# Designing a minibinder for the exodeoxyribonuclease 7 small subunit

The target is the small subunit of exodeoxyribonuclease 7: MADDRSASFEGSLQRLEQIVKALETEEPDLERAVLLYKEGRELVARCEGLLKTAQQAIDAVNAPPTPSRPTEDALDDELEI

The starting design is an 84-residue minibinder: MREAERVFRRAVRLRRRFERIERRHPETEEIRQIRRIVQLVYRLAKRLRRRARGRSSVRFRIIFLLLVELLEVLEEVLDRLEDA

Co-folded model of the target and the binder:
């Protein structure tokens, strides 16, 4: 599984900042400005997902969830061998 | 441009709201992630206000739209954290 969420997060923020700086400094023509905007919106959507996930994790700490995933730490199946 | 000033004022209020929230929460990775995005939005809004002053162009409008979308999401997230 691709557990590079921390690297993806940092990369997304860096790219979003680069897009804003490019819009400010390059004075791109309309076609390039539209492409930068489309990429920027994709990165904002990624940030939205990350923020919503973070908020839900914080809410879970504040609310007692009854069901939790089974933990395998209490019993080790290899003990039967 | 008045829109840039309005966006900057929203970003200032958002940062102040988050500073109050983070005092009440442990320093978790989730809090750090939210902080990084709050700080990014504040920095970009401050830059937009400075750079867009007296100007109106498509490029600054695009930056404005991206910042507003981020502000809206952050405001929703902070609203829920404050009510929790």

The binder lays its second and third helices against the helical target. Helix 2 covers the target's Phe9, Leu13 and Val20, and its arginines pair with the target's Glu10, Glu17 and Glu24. Helix 3 runs from the target's Leu23 and Tyr37 past Val44 and Leu51 to Ile58.

All structures and outcomes here are computed predictions, and none has been tested by experiment. Each trial makes substitutions in the binder and is compared with the baseline, the best design up to that point.

## I63Y and E69I

What do I63Y and E69I do in helix 3? Together they are predicted to be damaging. Tyr63 keeps the target's Val20 but trades Leu23 for Glu24, while Ile69 rests on the target's Arg41 and Val44. Removing an acid beside that arginine may be costly, though the two effects cannot be separated.

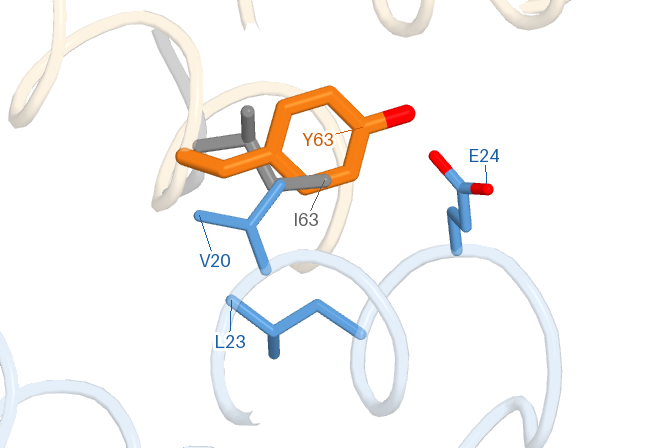
I63Y beside the target's Val20, Leu23 and Glu24, with the old side chain gray, the new one orange and target residues blue. These views use one predicted model apiece and draw its polar contacts as dashes; the text follows the consensus of the predictions, so the two can differ.

## L44Q, R47G and L70F

How does the binder fare with L44Q, R47G and L70F? The set is predicted to be damaging. Phe70 reaches beyond the target's Val44 to Leu16 and Cys47. However, Gln44 puts a polar group on the target's nonpolar Val20, and Gly47 gives up a salt bridge to the target's Glu24. Glycine also tends to destabilize helices.

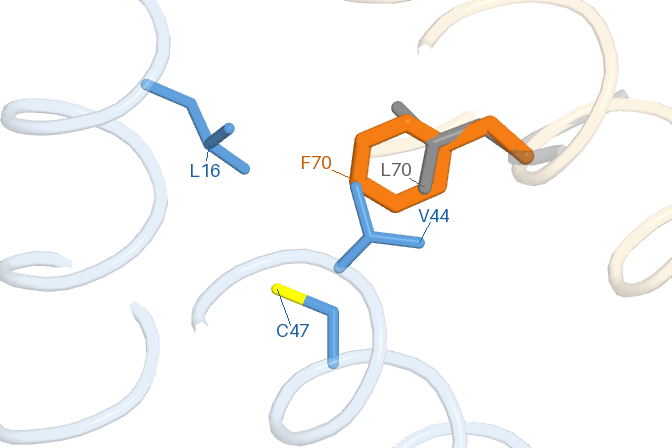
L70F with the target's Leu16, Val44 and Cys47.

## R47K, R51H and L74N

What comes of combining R47K, R51H and L74N? The predicted effect is damaging. Lys47 preserves its salt bridge to the target's Glu24, but His51 replaces the second bridge with a hydrogen bond. Asn74 sets an amide against the target's Leu51, probably a poorer match than leucine.

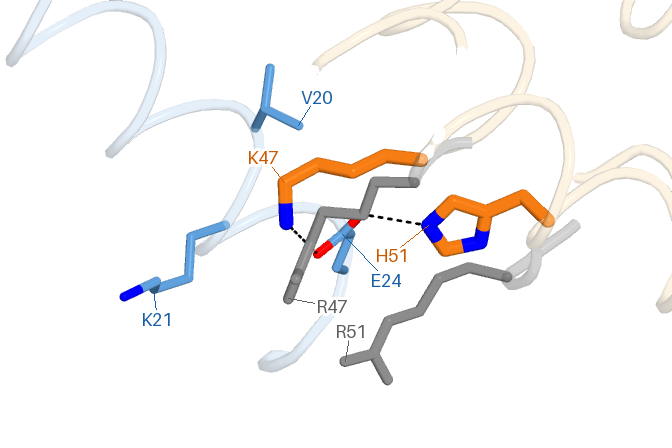
R47K and R51H near the target's Val20, Lys21 and Glu24.

## R36E, L48Q and L70M

How do R36E, L48Q and L70M compare with the baseline? They are predicted to be tolerated, with no real gain. Glu36 stays on the target's Phe9 without the salt bridge to Glu10, and the binder's Leu48 had little contact to lose. Flexible Met70 keeps the target's Val44 and adds Cys47. The starting design remains the baseline.

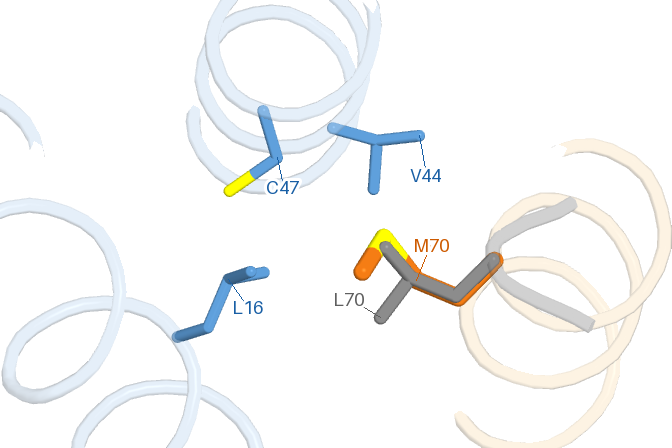
L70M with the target's Leu16, Val44 and Cys47.

## E30M and R59Y

What follows from E30M and R59Y? This pair is predicted to be tolerated but is not kept. Tyr59 adds contacts with the target's Pro28 and Ala33, including a hydrogen bond to the Pro28 backbone. Met30 gains the target's Gln55 but leaves Ala57 and Ile58, so gains and losses may cancel.

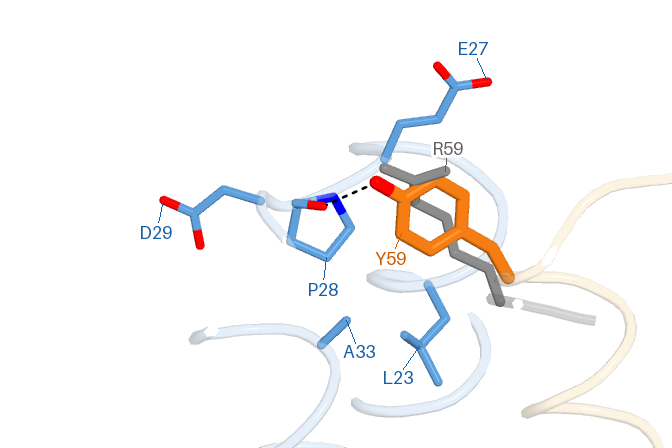
R59Y among the target's Leu23, Glu27, Pro28 and Ala33.

## Q33M and I63W

What happens with Q33M and I63W? They are predicted to be advantageous and enter the baseline. Met33 keeps the target's Phe9 and also reaches Leu50, a plausible benefit of putting a nonpolar chain between hydrophobic residues. Trp63 trades the target's Leu23 for Glu24, as tyrosine did. Neither substitution can be credited alone.

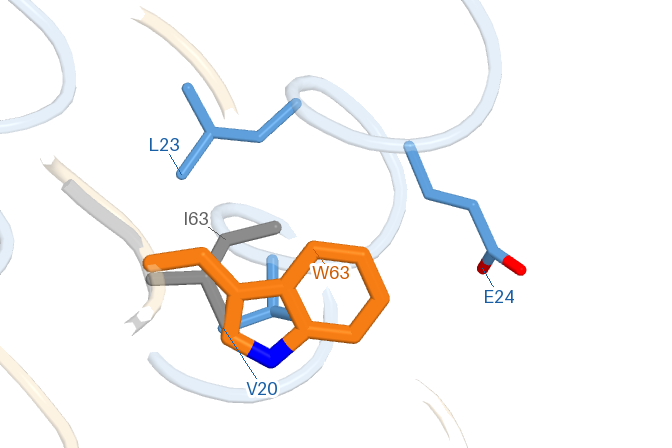
I63W beside the target's Val20, Leu23 and Glu24.

## L40I and L66Y

How does the new baseline respond to L40I and L66Y? The pair is predicted to be severely damaging. Ile40 adds the target's Leu16, but Tyr66 leaves the target's Tyr37 and Gly40 for a spot on Arg41 and Val44. The binder shifts, and its Glu30 and Ile31 lose the target's Ile58. The ring may be too large for the leucine's place.

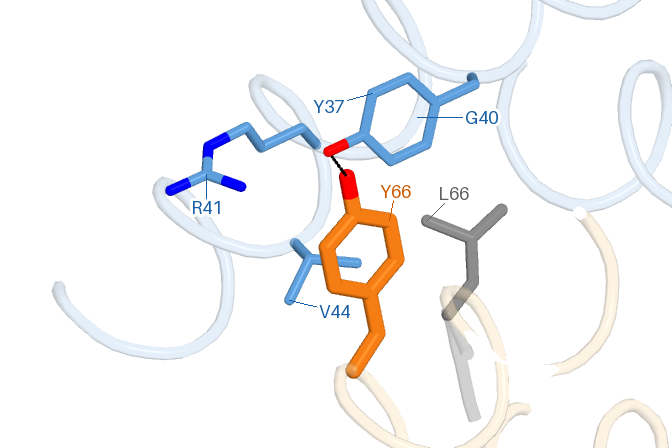
L66Y with the target's Tyr37, Gly40, Arg41 and Val44.

## E29Y, E30P and I34V

What do E29Y, E30P and I34V bring to the start of helix 2? The prediction is that they are damaging. Tyr29 settles on the target's Ser6, and Val34 only grazes the target's Leu51. Pro30 loses the target's Ala57 and a salt bridge to Arg5 that the baseline had acquired, which may outweigh the added contact.

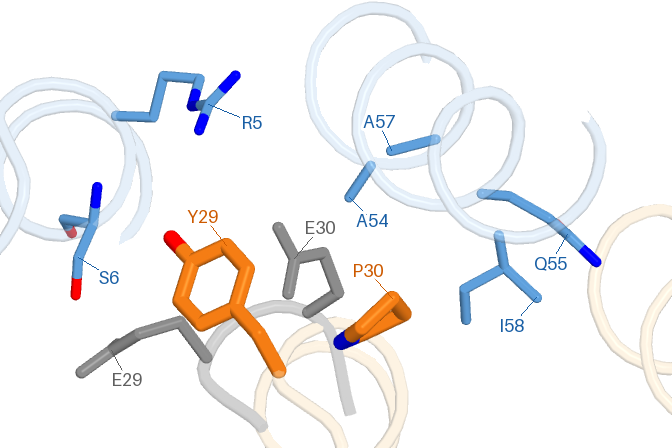
E30P and E29Y near the target's Arg5, Ser6, Ala54 and Ile58.

## R36V and L70Y

Where do R36V and L70Y leave the design? They are predicted to be damaging. Val36 retains the target's Leu13 but loses Phe9 and the Glu10 salt bridge. Tyr70 reaches the target's Leu16, Val44 and Cys47, as phenylalanine did. Both rings appear in weaker designs while methionine was accepted, hinting that this site dislikes rigid bulk.

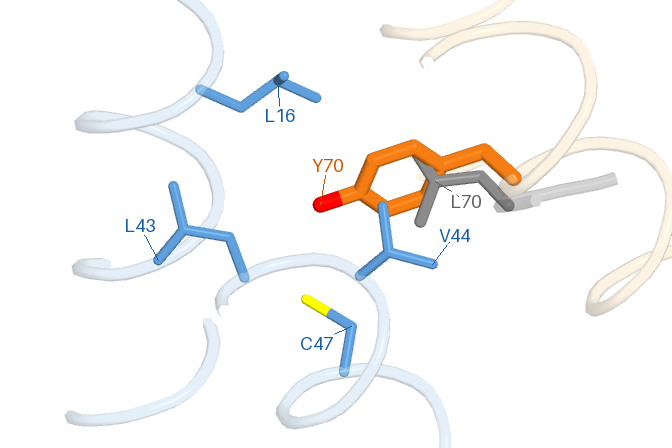
L70Y with the target's Leu16, Val44 and Cys47.

## R36M and R80E

What is the effect of R36M and R80E? They are predicted to be tolerated, and the baseline stands. Met36 lies against the target's Glu10 and Leu13 with no salt bridge. Glu80 keeps the target's Gln55 but faces Asp59 with a like charge. Neither arginine's charge pairing seems essential.

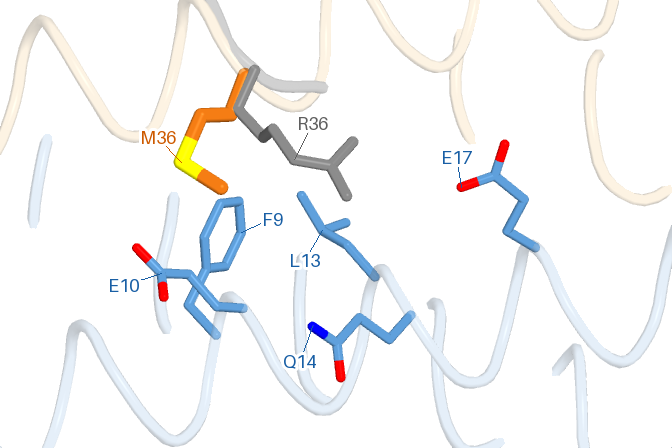
R36M near the target's Phe9, Glu10 and Leu13.

## I62V and A84N

What changes with I62V and A84N? The pair is predicted to be advantageous and is carried forward. Val62 touches the same target residues as isoleucine: Leu23, Ala33 and Tyr37. At the binder's C-terminus, Asn84 brushes the target's Asp59 and Asn62, where alanine brushed only Asp59. These small differences do not explain the gain.

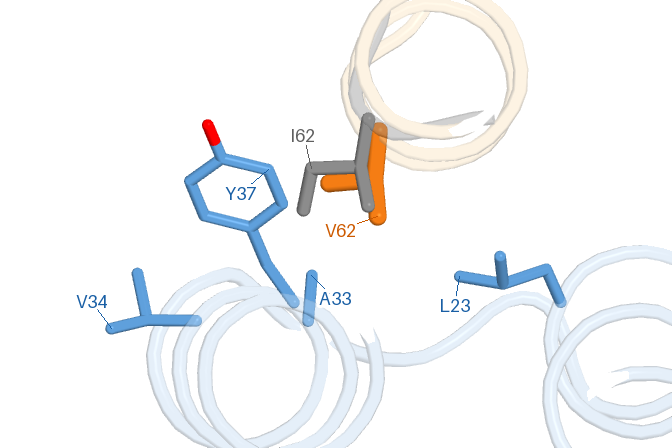
I62V with the target's Leu23, Ala33 and Tyr37.

## H25Y, V73I and D83A

How do H25Y, V73I and D83A turn out? They are predicted to be tolerated, leaving the baseline unchanged. In a binder loop, Tyr25 exchanges a hydrogen bond to the target's Asn62 for packing against Asn62 and Ile58. Ile73 meets the target's Glu48 just as valine did, and position 83 has no lasting contact either way.

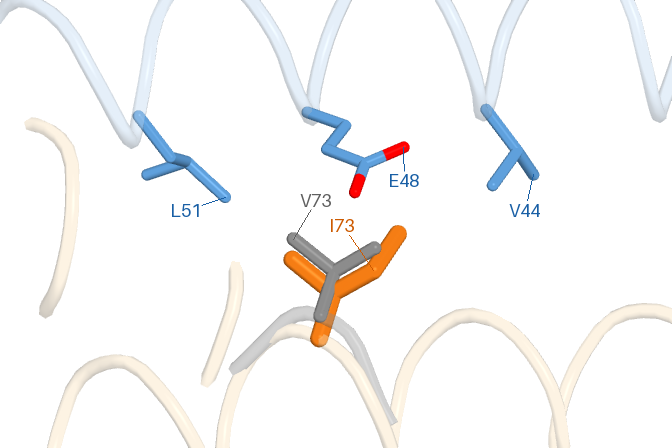
V73I near the target's Val44, Glu48 and Leu51.

## R59A, W63I and R80E

What results from R59A, W63I and R80E? The trio is predicted to be advantageous and becomes the baseline. Ala59 keeps only the target's Leu23, giving up backbone hydrogen bonds and a salt bridge to Glu27. The binder's Arg51 switches its own bridge from the target's Glu24 to Glu27. Restored Ile63 covers the target's Val20 and Leu23, and Glu80 again sits near the target's Asp59. Smaller side chains may seat the helix better around Leu23, though no substitution is isolated.

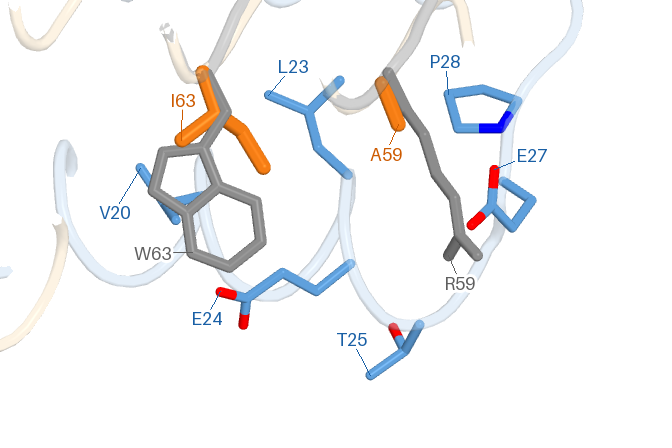
R59A and W63I with the target's Val20, Leu23, Glu24 and Glu27.

## L66Y and L81Y

What happens when L66Y is paired with L81Y? Their predicted effect is severely damaging. This time Tyr66 reaches the target's Leu16, Ile19 and Val20 and hydrogen-bonds to the backbone of Leu36 and Tyr37. Tyr81 loses leucine's hold on the target's Gln55 and Ile58. Both designs with Tyr66 fare badly, suggesting that its ring disturbs the wider fit despite making contacts.

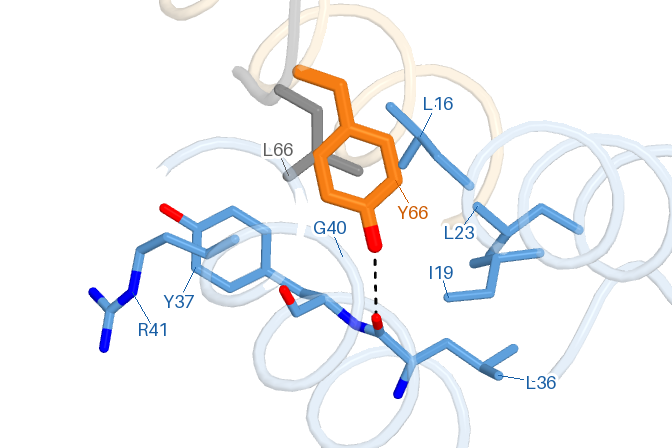
L66Y among the target's Leu16, Ile19, Leu36, Tyr37 and Gly40.

## R36Y and L40T

How does helix 2 take R36Y and L40T? These substitutions are predicted to be damaging. Tyr36 spreads over the target's Phe9, Glu10 and Leu13 without a salt bridge. Thr40 keeps the target's Glu17 but loses Leu13. Since other designs managed without that bridge, replacing Leu40 with a small polar residue is a plausible cause.

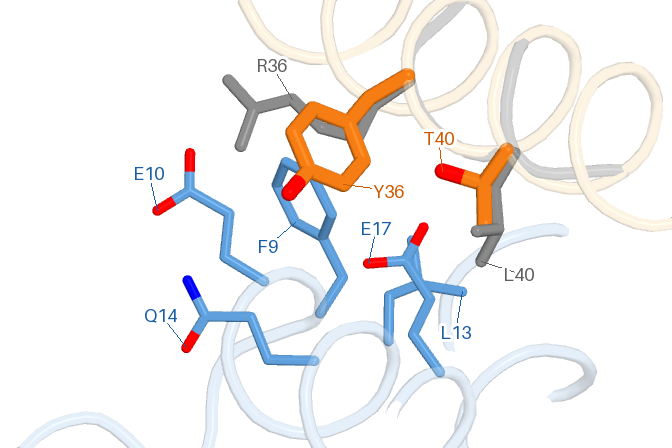
R36Y and L40T near the target's Phe9, Glu10, Leu13 and Glu17, with the old binder laid onto the new pose.

## L66I and D83A

What about L66I with D83A? The pair is predicted to be tolerated and is not adopted. Ile66 holds the target's Tyr37 while losing Gly40 and Arg41, and Ala83 stays off the interface. Compact, aliphatic character may matter more at position 66 than reach.

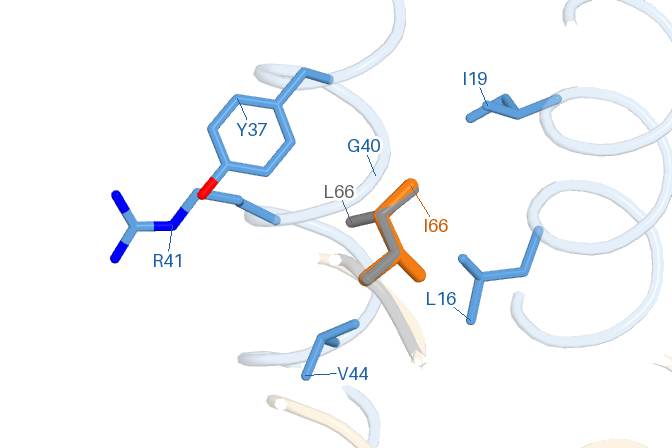
L66I near the target's Tyr37, Gly40 and Arg41.

## V73K and L81T

What do V73K and L81T do to the design? They are predicted to be severely damaging. Lys73 forms a salt bridge to the target's Glu48, but the binder's Glu76 loses its bridge to the target's Lys52. Thr81 only skims the target's Gln55 and Ile58. As with Tyr81, losing leucine's nonpolar packing may loosen this end of the interface.

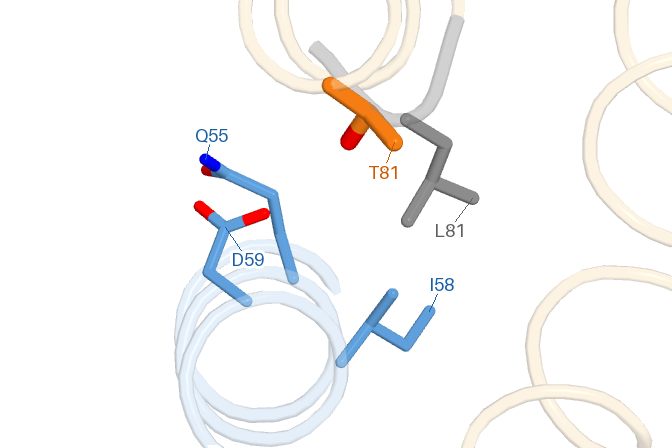
L81T near the target's Gln55, Ile58 and Asp59.

## I63N and E80Q

How does the baseline respond to I63N and E80Q? This combination is predicted to be severely damaging. Gln80 keeps the target's Gln55 and removes the like charge beside Asp59. Asn63 hydrogen-bonds to the backbone of the target's Val20, yet leaves a polar amide against Val20 and Leu23. Burying that amide is the likelier problem.

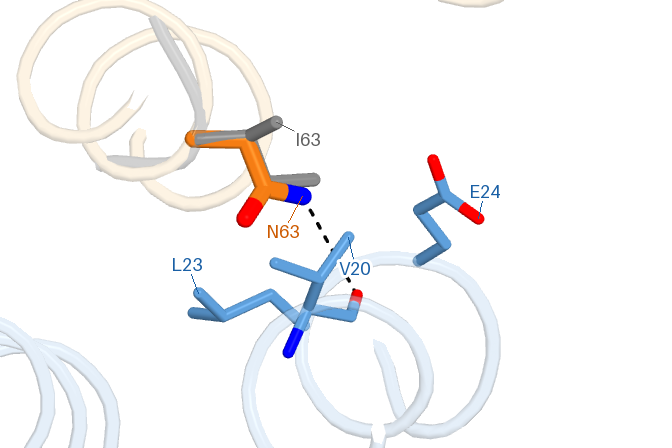
I63N beside the target's Val20, Leu23 and Glu24.

## L44Y and V73L

What comes of L44Y and V73L? The pair is predicted to be damaging. Tyr44 keeps the target's Val20, adds Glu24 and hydrogen-bonds to Glu17, while Leu73 adds the target's Leu51. Elsewhere, the binder's Ile37 loses that same Leu51 and its Ile31 loses the target's Ile58. The new side chains may disrupt existing packing.

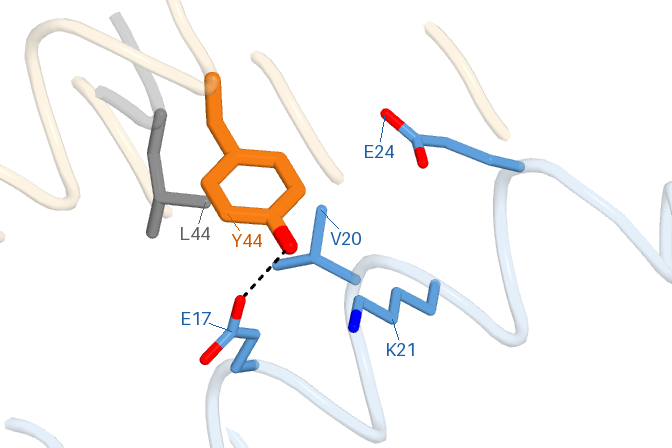
L44Y with the target's Glu17, Val20 and Glu24.

## What this target wants from a binder

The best design comes from the trial of R59A, W63I and R80E: MREAERVFRRAVRLRRRFERIERRHPETEEIRMIRRIVQLVYRLAKRLRRRARGRSSVAFRVIFLLLVELLEVLEEVLDELEDN

It differs from the start by Q33M, R59A, I62V, R80E and A84N. It is predicted to be far better than the starting design, with a confidently modelled interface.

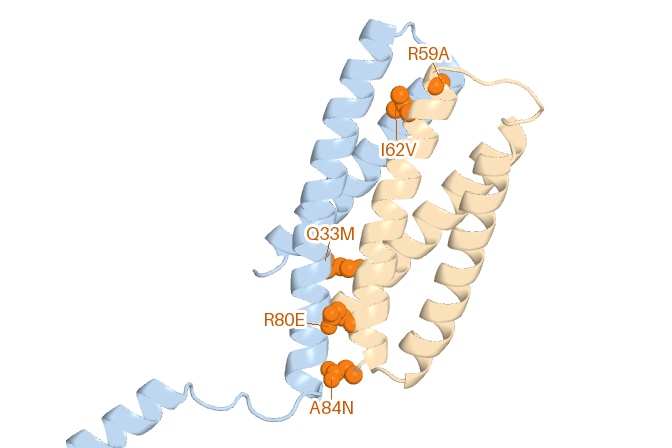
The whole final complex, with the target pale blue, the binder pale orange and side chains that differ from the start as orange spheres.

The predictions favor a mostly aliphatic contact surface, although substitutions always came in groups, so preferences at single positions are inferences. On helix 2, the binder's Met33, Ile37, Leu40 and Leu44 cover the target's Phe9, Leu50, Leu13 and Val20. On helix 3, small or medium nonpolar residues at 59, 62 and 63 surround the target's Leu23. Leucine or isoleucine suits position 66 beside the target's Tyr37, leucine or methionine suits 70 on the target's Val44, and leucine suits 81 against the target's Ile58.

Around this core, the favored design pairs its Arg43, Arg47 and Arg51 with the target's Glu17, Glu24 and Glu27, and its Glu69 and Glu76 with the target's Arg41 and Lys52. Charge matters less at binder positions 36 and 80.

The predictions disfavor aromatic rings at binder positions 44, 66, 70 and 81, and polar residues at 40, 44, 63, 74 and 81. An extra contact or hydrogen bond is no guarantee of a gain, especially when nonpolar packing is lost elsewhere.